# Reading a nanobody interface on PqqD, one swap at a time

The target is PqqD, a bacterial protein that takes part in making the redox cofactor pyrroloquinoline quinone. The sequence used here may be one domain of it.

Target sequence: MKCLQRNPDIVWRHEKRREQEILKALEGGEDVSDRGSVILIISGMMHQLNLVGGAVWDLCDGSRTLDQIVDEMARDFDVEREILREDVEEFVNDLVERGWLAHV

The site combines the strand around Met45 to Leu49, the loop from Gly29 to Arg35, and helix residues that include Arg18, Glu21, Asp87, Phe91 and Arg98. It therefore offers greasy patches, exposed backbone and charges of both signs.

The binder is a nanobody, numbered sequentially along the chain shown.

Starting binder sequence: EVQLVESGGGLVQAGGSLRLSCAASGFLLSENNNYWYRQAPGKEREWVAAITVDGSIGYADSVKGRFTISRDNSKNTVYLQMNSLKPEDTAVYYCNVQRRQSKFLYQLYWGQGTQVTVSS

Here is the predicted structure of the unmutated complex.
Amino acid sequence: MKCLQRNPDIVWRHEKRREQEILKALEGGEDVSDRGSVILIISGMMHQLNLVGGAVWDLCDGSRTLDQIVDEMARDFDVEREILREDVEEFVNDLVERGWLAHV
Amino acid sequence: EVQLVESGGGLVQAGGSLRLSCAASGFLLSENNNYWYRQAPGKEREWVAAITVDGSIGYADSVKGRFTISRDNSKNTVYLQMNSLKPEDTAVYYCNVQRRQSKFLYQLYWGQGTQVTVSS
């Protein structure tokens, strides 16, 4: 089982104030699926990961397998584990193909 | 090539009105959620208004009842009508589009901004 690691050459930031605003909006019943606090700058373009994508990205430090990432996230997200795993796997595979994540 | 170009900013007296425009090229505004943000000197950029793909509209509390967002899909343009302007509305106003790339990933596009200055 290989672990997942962020490409260390990618510039990114986690905007904690923005995260708190998003969490507050979510508690108020707003749809926040297009909002996130993790911003990547790749080839001069800004990319945003939403709350779920940002959580995956944060956990990809080379120490966790896909299933371990899903297990940690299932504690915090109100979604069926198998649905979460399918979505996270698809996302991880996309980012690996882009070179933004790697198996280590 | 994707571009967002804001226009319509300027100097206006308190109580006055301005209409901002954001014209898009290289993609359709109707297929994306559209946002207005603003940034006053020395402050963080803040959300002002949104119009979603399905036509749902939202406003920040500070502008509700005074500002109106709308979209003209035939002109690929989103508007911000600003009425009853106050000095605290003084800021650079930005058009923003967040284009979905995948379920968790969005490409962010910003215009260059248009200055709005409200004098007392």

Both the structures and the verdicts on binding are computed, the verdicts from a score on each predicted interface; nothing here has been measured.

## CDR3 along the strand and the Asp87 helix

What happens with valine in place of Ser102, arginine in place of Lys103, leucine in place of Phe104 and glycine in place of Leu108? In the binder, Ser102 sits lightly near the target's Phe91 and Asp94, and Lys103 forms a salt bridge with Asp87. Phe104 covers Asn50, Val52, Gly53, Asp87 and Phe91, while Leu108 rests on Met46 and Gln48.

This variant scores below the starting design, which stays the best. Its modelled placement is too uncertain for new contacts to be read. One likely cost is glycine at 108, which has no side chain to cover Met46.

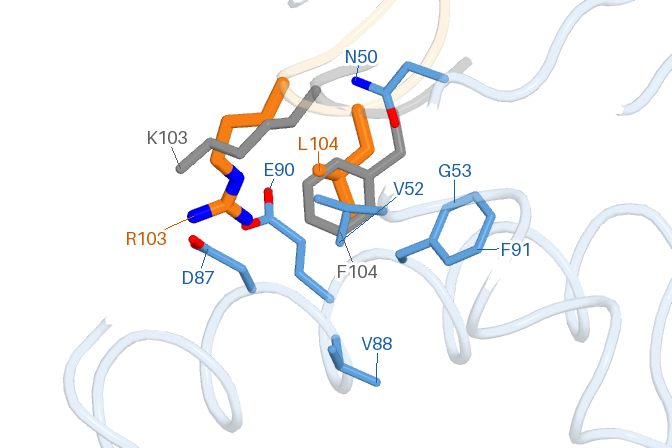
Leucine in place of Phe104 and arginine in place of Lys103, with old side chains gray, new ones orange, and target residues including Asn50, Val52, Asp87 and Phe91 blue. Only one of the repeated predictions is pictured each time, with dashes for its possible hydrogen bonds; a bond that most other predictions lack is treated as absent in the text.

Does isoleucine in place of Leu28, together with glycine in place of Leu105, help? Binder Leu28 has no steady contact with the target, whereas Leu105 lies against Leu49 and Trp100.

The pair is predicted to impair binding, so neither swap is kept. No reliable pose emerges, but glycine probably gives up the nonpolar contact that Leu105 supplies.

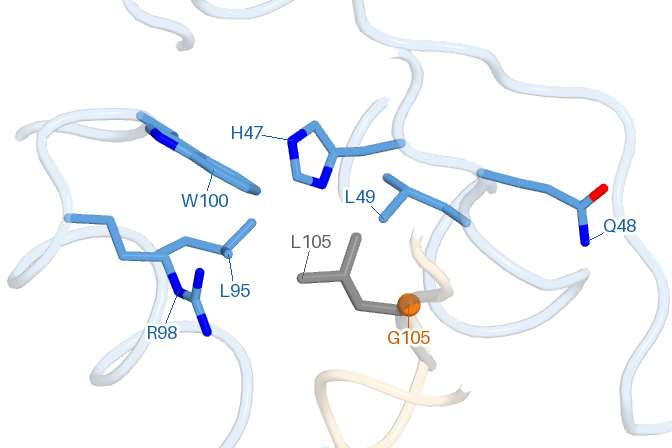
Glycine in place of Leu105, near target residues Leu49 and Trp100.

## CDR1, CDR3 and the Asp34 loop

Now take glutamine in place of Tyr35, aspartate in place of Gln101, valine in place of Ser102 and tyrosine in place of Leu105. Can the interface absorb all four? Tyr35 hydrogen-bonds to the target's Asp34, Gln101 comes close to Arg98, and Ser102 and Leu105 have the neighbors already described.

The variant is computed to be strongly unfavorable, and the starting design remains the best. The new contacts cannot be trusted. Tyrosine is larger and more polar than leucine, which may suit the spot by Leu49 and Trp100 poorly.

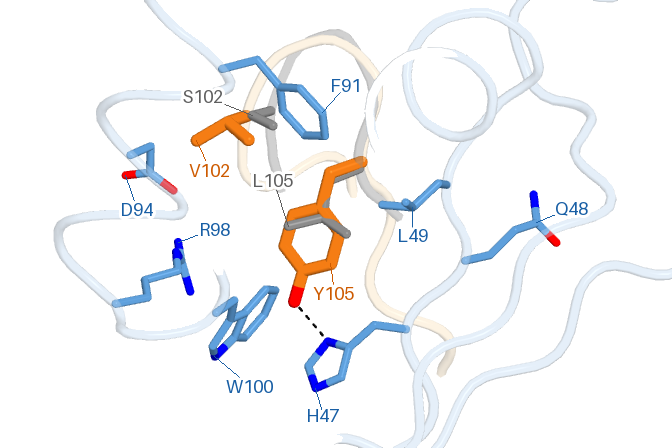
Tyrosine in place of Leu105 and valine in place of Ser102, with target residues including Leu49, Phe91, Asp94 and Trp100.

What if arginine replaces Tyr35, asparagine replaces Phe104, tyrosine replaces Leu105 and arginine replaces Tyr106? Binder Tyr106 hydrogen-bonds to the backbone of the target's Ser33, lies against Ser33 and Asp34, and pairs backbone to backbone with Gln48.

This combination comes out far behind in the prediction, and none of it is carried forward. The model settles on no dependable placement. Polar asparagine is likely a poor match for Val52 and Phe91, which Phe104 covers.

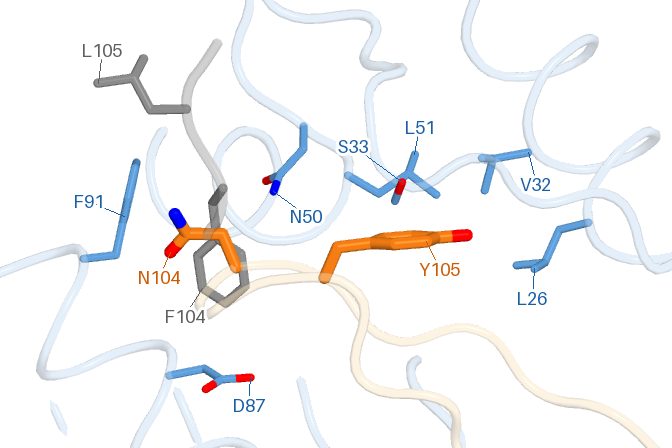
Asparagine in place of Phe104 and tyrosine in place of Leu105, with target residues including Asn50, Asp87 and Phe91.

How does the loop respond to aspartate in place of Asn33, and phenylalanine in place of each of Ser102, Leu105 and Tyr106? Asn33, like Tyr35, hydrogen-bonds to the target's Asp34.

Predicted binding is much weaker, and the starting design still leads. Again the pose is unclear. Aspartate at 33 would put a second negative charge near Asp34, a plausible source of repulsion.

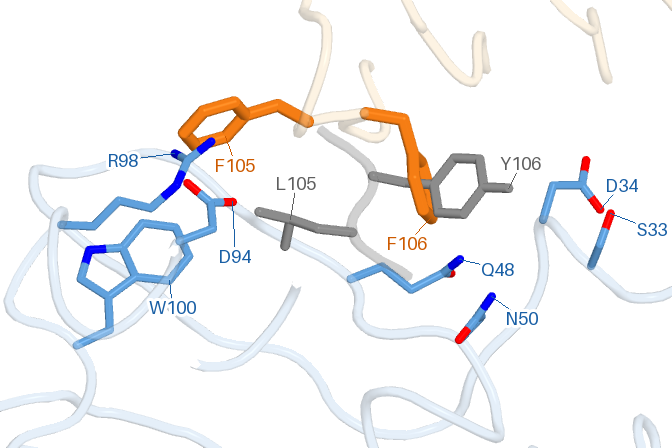
Phenylalanine in place of Leu105 and of Tyr106, laid onto the earlier design's pose, with target residues including Ser33, Asp34, Gln48 and Trp100.

## CDR2 beside Leu26 and Glu27

Can residues without contacts matter? Aspartate goes in place of Gly55 and arginine in place of Ser56, two binder positions that have no steady contact with the target.

The variant is predicted to improve binding, and both swaps are carried forward. Arg56 now lies lightly near Leu26 and Glu27, while Asp55 still touches nothing steadily. Elsewhere, Tyr35 reaches Ile22, Tyr37 reaches Arg18 and Trp47 reaches Glu21, but Asn33 and Tyr106 lose their side-chain hydrogen bonds to the Asp34 loop. Arginine's positive charge near Glu27 may help, though the two swaps are not separated.

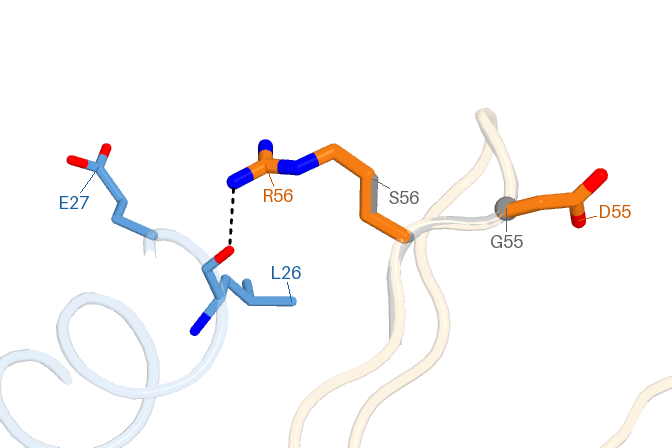
Arginine in place of Ser56 and aspartate in place of Gly55, with the old binder laid onto the new pose and target residues Leu26 and Glu27.

What follows from leucine in place of Arg56, leucine in place of Gly58, arginine in place of Tyr106 and tyrosine in place of Leu108? Gly58 lies close to the target's Ala25 and Leu26. Tyr106 now keeps only its backbone pairing with Gln48, and Leu108 still pairs with Met46.

The variant scores far below the best design so far, which is unchanged. Its interface cannot be modelled with confidence. Leucine at 56 loses the positive charge near Glu27, one possible contributor among four.

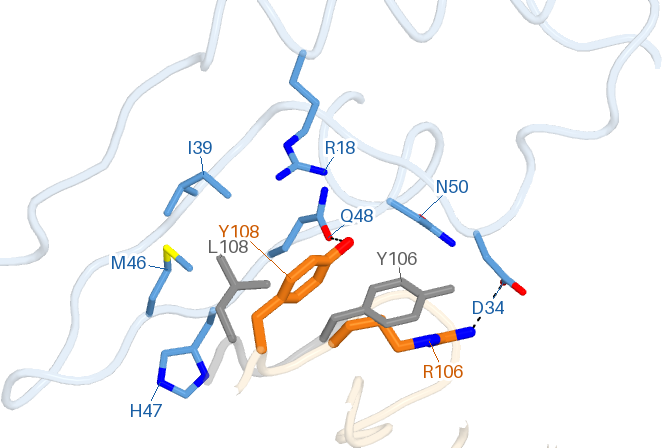
Arginine in place of Tyr106 and tyrosine in place of Leu108, with target residues including Asp34, Met46, Gln48 and Asn50.

Would a gentler set do better: asparagine in place of Thr52, lysine in place of Arg56, glycine in place of Ser102 and tryptophan in place of Phe104? Thr52 lies against the target's Leu26, and Phe104 keeps its original contacts.

Binding is predicted to weaken greatly, and nothing is kept. No trustworthy pose is available. Lysine preserves the charge at 56, so charge loss cannot be the reason; tryptophan may simply be too large for the space phenylalanine fills.

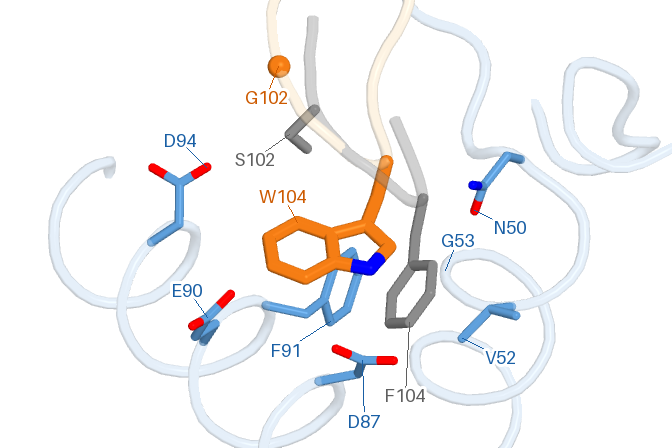
Tryptophan in place of Phe104 and glycine in place of Ser102, with target residues including Val52, Asp87, Phe91 and Asp94.

## Position 104 and its neighbors

Can a small residue replace the ring at 104? Here threonine stands in place of Phe104 and tyrosine in place of Gln98, which hydrogen-bonds to the target's Gln48.

The pair is computed to be highly unfavorable, leaving the best design so far in place. The contacts are unresolved. Threonine is smaller and more polar than phenylalanine, so it probably covers Val52 and Phe91 less well.

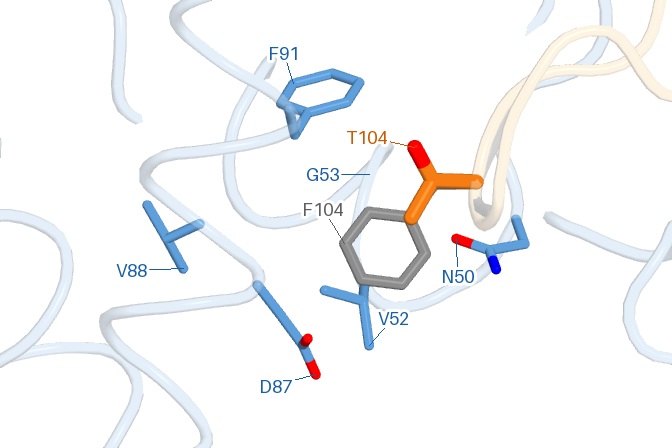
Threonine in place of Phe104, with target residues including Asn50, Val52, Asp87 and Phe91.

What if the small residue is nonpolar? Valine takes the place of Phe104, and phenylalanine takes the place of Ile57, which lies near the target's Leu26.

This variant also comes out far behind in the prediction, and it is set aside. Yet Val104 keeps its backbone pairing with Asn50 and its contact with Val52, Gly53 and Phe91, losing only Asp87. Phe57 sits lightly by Ala25, Leu26 and Glu27, Arg56 gains hydrogen bonds to the backbone of Glu27 and Gly29, and Lys103 trades packing on Asp87 for a salt bridge with Glu90. These contacts do not explain so large a drop.

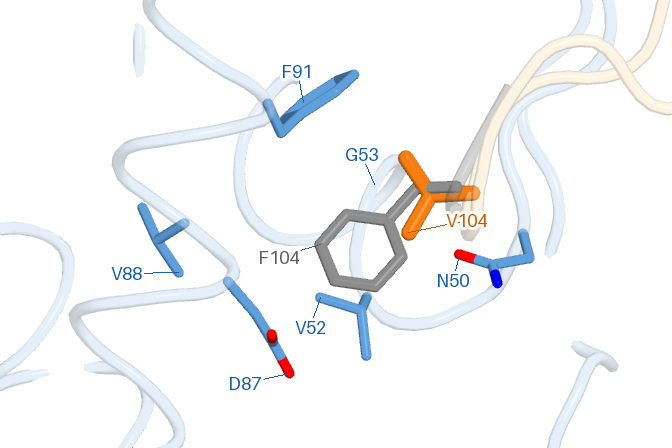
Valine in place of Phe104, with target residues including Asn50, Val52, Asp87 and Phe91.

Is leucine in place of Ser102, with isoleucine in place of Leu105, a safe nonpolar exchange? Ser102 is now lightly near the target's Asp94, and Leu105 still rests on Leu49 and Trp100.

Predicted binding is strongly impaired, so both swaps are dropped. The model gives no clear interface. A greasy leucine near charged Asp94 may be part of the problem.

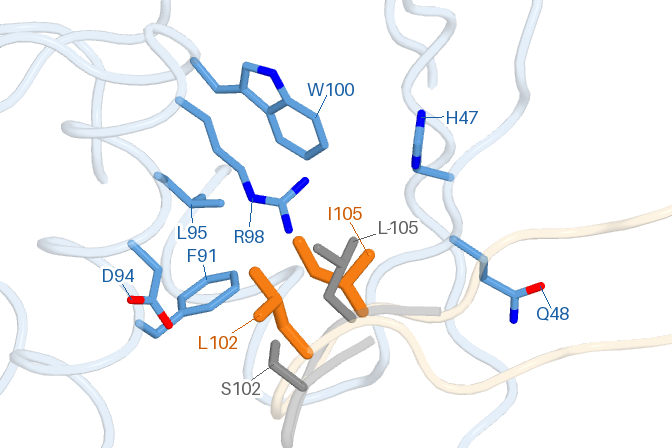
Isoleucine in place of Leu105 and leucine in place of Ser102, with target residues including Phe91, Asp94, Arg98 and Trp100.

## CDR2 and CDR3 together

What do tryptophan in place of Tyr59, threonine in place of Ser102, leucine in place of Phe104 and lysine in place of Gln107 do as a set? Tyr59 lies near the target's Ala25, and Gln107 lies against Met45 and His47.

The variant scores above the best design so far, and all four swaps are carried forward. Trp59 and Lys107 keep the same neighbors, Thr102 sits near Asp94 and Arg98, and Leu104 loses only Asp87. Lys103 gives up its backbone hydrogen bond to Asn50, but binder Arg100 gains a salt bridge with Asp34. That pairing of opposite charges may help; no single swap can be credited.

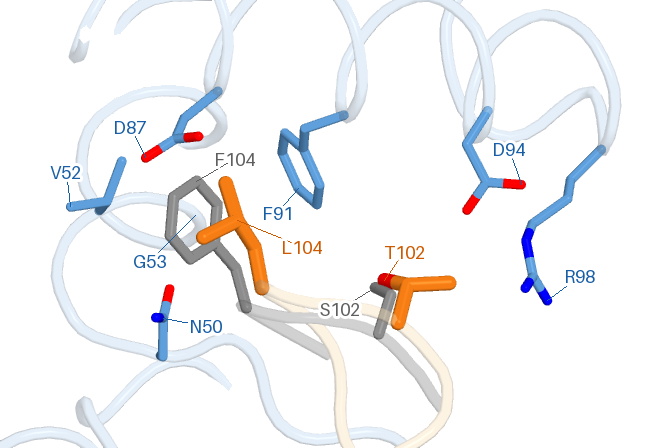
Leucine in place of Phe104 and threonine in place of Ser102, with target residues including Val52, Asp87, Phe91, Asp94 and Arg98.

Does the new design tolerate leucine in place of Ile57, glutamine in place of Leu104, alanine in place of Leu105 and arginine in place of Tyr106? Tyr106 now pairs with the target's Gln48 and lies against Gln48 and Asn50.

The set is predicted to weaken binding, and the best design so far stands. Gln104 adds a hydrogen bond to Asn50, and Gln101 gains one to His47, but Arg106 keeps only the backbone pairing and Arg100 loses its salt bridge with Asp34. Small Ala105 merely grazes Leu49, a likely loss of nonpolar contact.

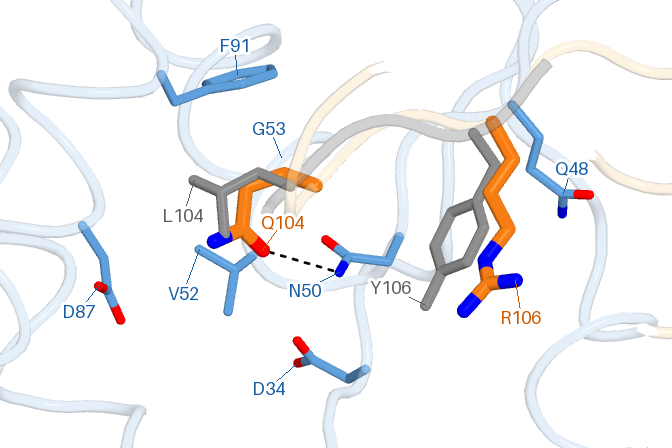
Glutamine in place of Leu104 and arginine in place of Tyr106, with target residues including Asp34, Gln48, Asn50 and Phe91.

What becomes of CDR2 with histidine in place of Ala50 and isoleucine in place of Arg56? Ala50 lies near the target's Leu26; Arg56 hydrogen-bonds to the backbone of Leu26 and forms a salt bridge with Asp31.

The variant is computed to be very unfavorable, and neither swap is kept. Its pose is not dependable, but uncharged isoleucine cannot form the salt bridge with Asp31.

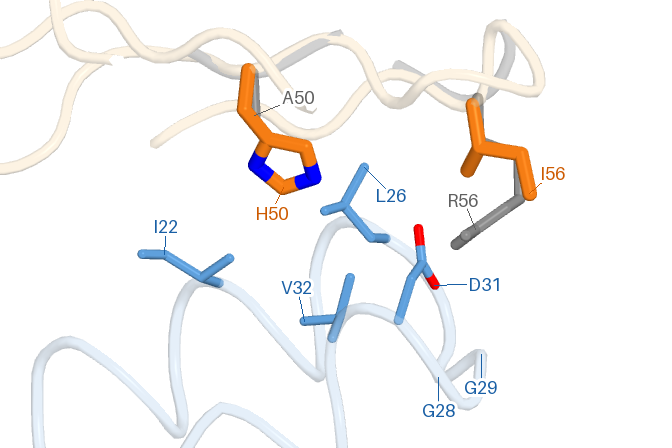
Isoleucine in place of Arg56 and histidine in place of Ala50, laid onto the earlier design's pose, with target residues including Leu26, Gly29 and Asp31.

And phenylalanine in place of Gly58, phenylalanine in place of Leu104, alanine in place of Tyr106 and arginine in place of Leu108? Leu108 still lies against the target's Met46 and Gln48.

This group scores far below the best design so far, which does not change. The contacts remain unknown. A charged arginine is likely a poor substitute for leucine next to nonpolar Met46.

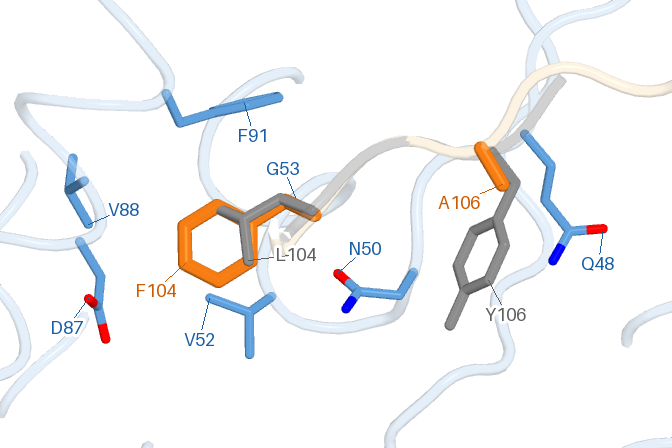
Phenylalanine in place of Leu104 and alanine in place of Tyr106, with target residues including Gln48, Asn50, Val52 and Phe91.

## From the Gly28 turn to Asp34

Consider tryptophan in place of Gly58, asparagine in place of Gln98, phenylalanine in place of Leu104 and glutamine in place of Lys107. Gln98 hydrogen-bonds to the target's Arg35 and Gln48; the last two swaps restore the starting residues. Does the set help?

It comes out ahead in the prediction, and all four are carried forward. The pose shifts. Trp58 covers Gly28, Gly29 and Glu30, Asn98 hydrogen-bonds to the backbone of Asp34, Phe104 regains Asp87, and Gln107 hydrogen-bonds to the backbone of Met46. Asn33 and Tyr35 again hydrogen-bond to Asp34, while Arg56 loses its bond to Leu26. Tryptophan's broad surface probably adds contact that glycine cannot, though the credit is shared.

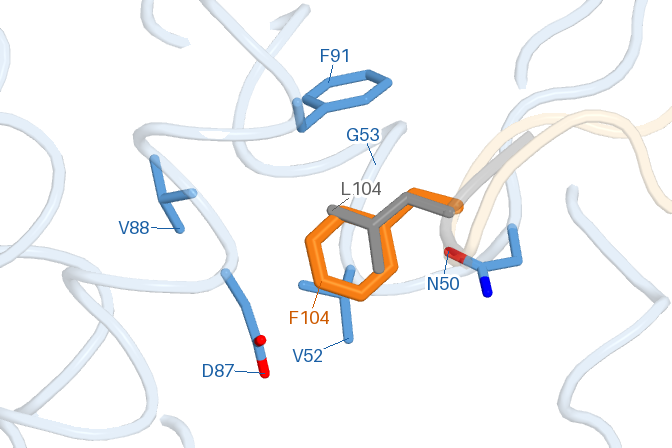
Phenylalanine in place of Leu104, with target residues including Asn50, Val52, Asp87 and Phe91.

Are those contacts replaceable? Asparagine goes in place of Trp58, serine in place of Asn98, leucine in place of Tyr106 and tryptophan in place of Gln107. Tyr106 has regained its hydrogen bond to the backbone of the target's Ser33.

Binding is predicted to be much weaker, and the swaps are rejected. Asn58 has no steady contact, Ser98 only nears Asp34, and Trp107 moves to His47. Leu106 touches Asp34 and Asn50 but loses the pairing with Gln48; its nonpolar side chain also cannot hydrogen-bond to Ser33.

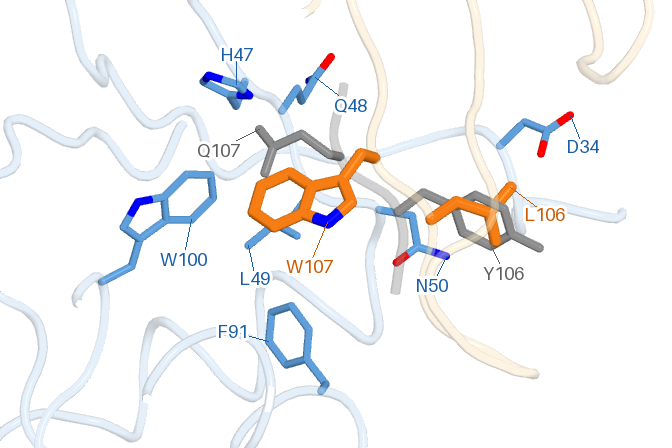
Leucine in place of Tyr106 and tryptophan in place of Gln107, with the old binder laid onto the new pose and target residues including Asp34, His47, Gln48 and Asn50.

What do tyrosine in place of Asn98 and asparagine in place of Lys103 change? Lys103 holds a salt bridge with the target's Asp87 and a backbone hydrogen bond to Asn50.

The pair is predicted to impair binding severely, and the best design so far is retained. Tyr98 lies against Asp34 and Gln48 without Asn98's hydrogen bond. Asn103 hydrogen-bonds to Glu90 and the backbone of Asp87, but, being neutral, it cannot replace the salt bridge.

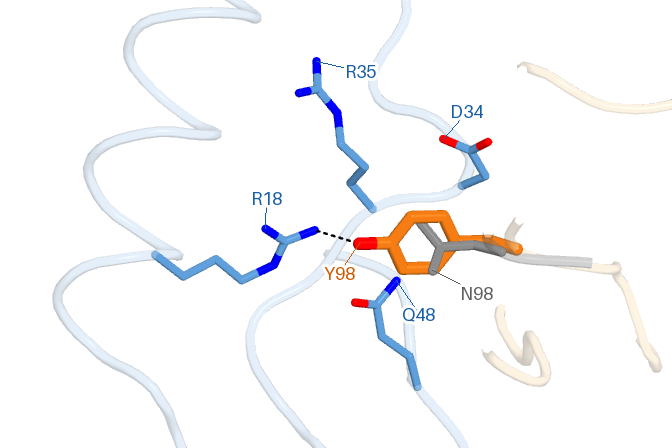
Tyrosine in place of Asn98, with target residues Arg18, Asp34, Arg35 and Gln48.

## What this target wants from a binder

The overall best is the design with Trp58 and Asn98, predicted to bind far better than the start. It differs from the start by Asp55, Arg56, Trp58, Trp59, Asn98 and Thr102.

Final binder sequence: EVQLVESGGGLVQAGGSLRLSCAASGFLLSENNNYWYRQAPGKEREWVAAITVDDRIWWADSVKGRFTISRDNSKNTVYLQMNSLKPEDTAVYYCNVNRRQTKFLYQLYWGQGTQVTVSS

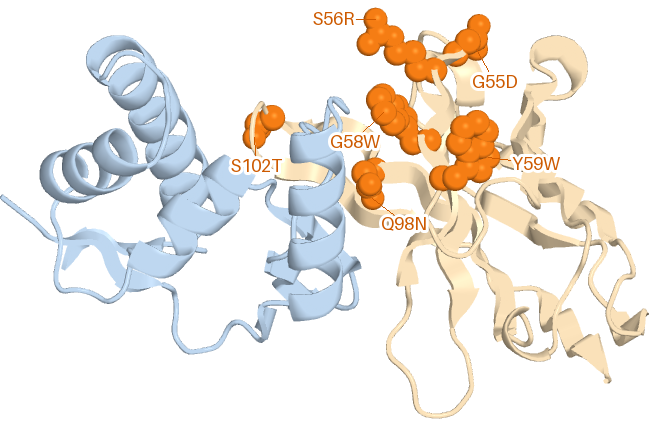
The whole final complex, with the target pale blue, the binder pale orange, and the side chains that differ from the start shown as orange spheres.

The predictions favor a CDR3 that pairs its backbone with Met46, Gln48 and Asn50. Within it, position 104 wants a nonpolar side chain that covers Val52 and Phe91: phenylalanine is in the final design and leucine was accepted in one set, while valine, tryptophan and polar residues appeared only in losing ones. Leucine looks best at 105, against Leu49 and Trp100, and at 108, by Met46. Lysine at 103 suits Asp87.

Around the Asp34 loop, they favor side chains that can hydrogen-bond: Asn33, Tyr35, Asn98 and Tyr106. Avoid a negative charge at 33. In CDR2, tryptophan at 58 offers broad contact with the Gly28 turn. Arginine at 56 is worth keeping, though its role is less certain, since it has no steady contact in the final model. At 102, small threonine fits better than greasy residues.

Most swaps were tested in groups, so these preferences are leads to test one at a time, not settled rules.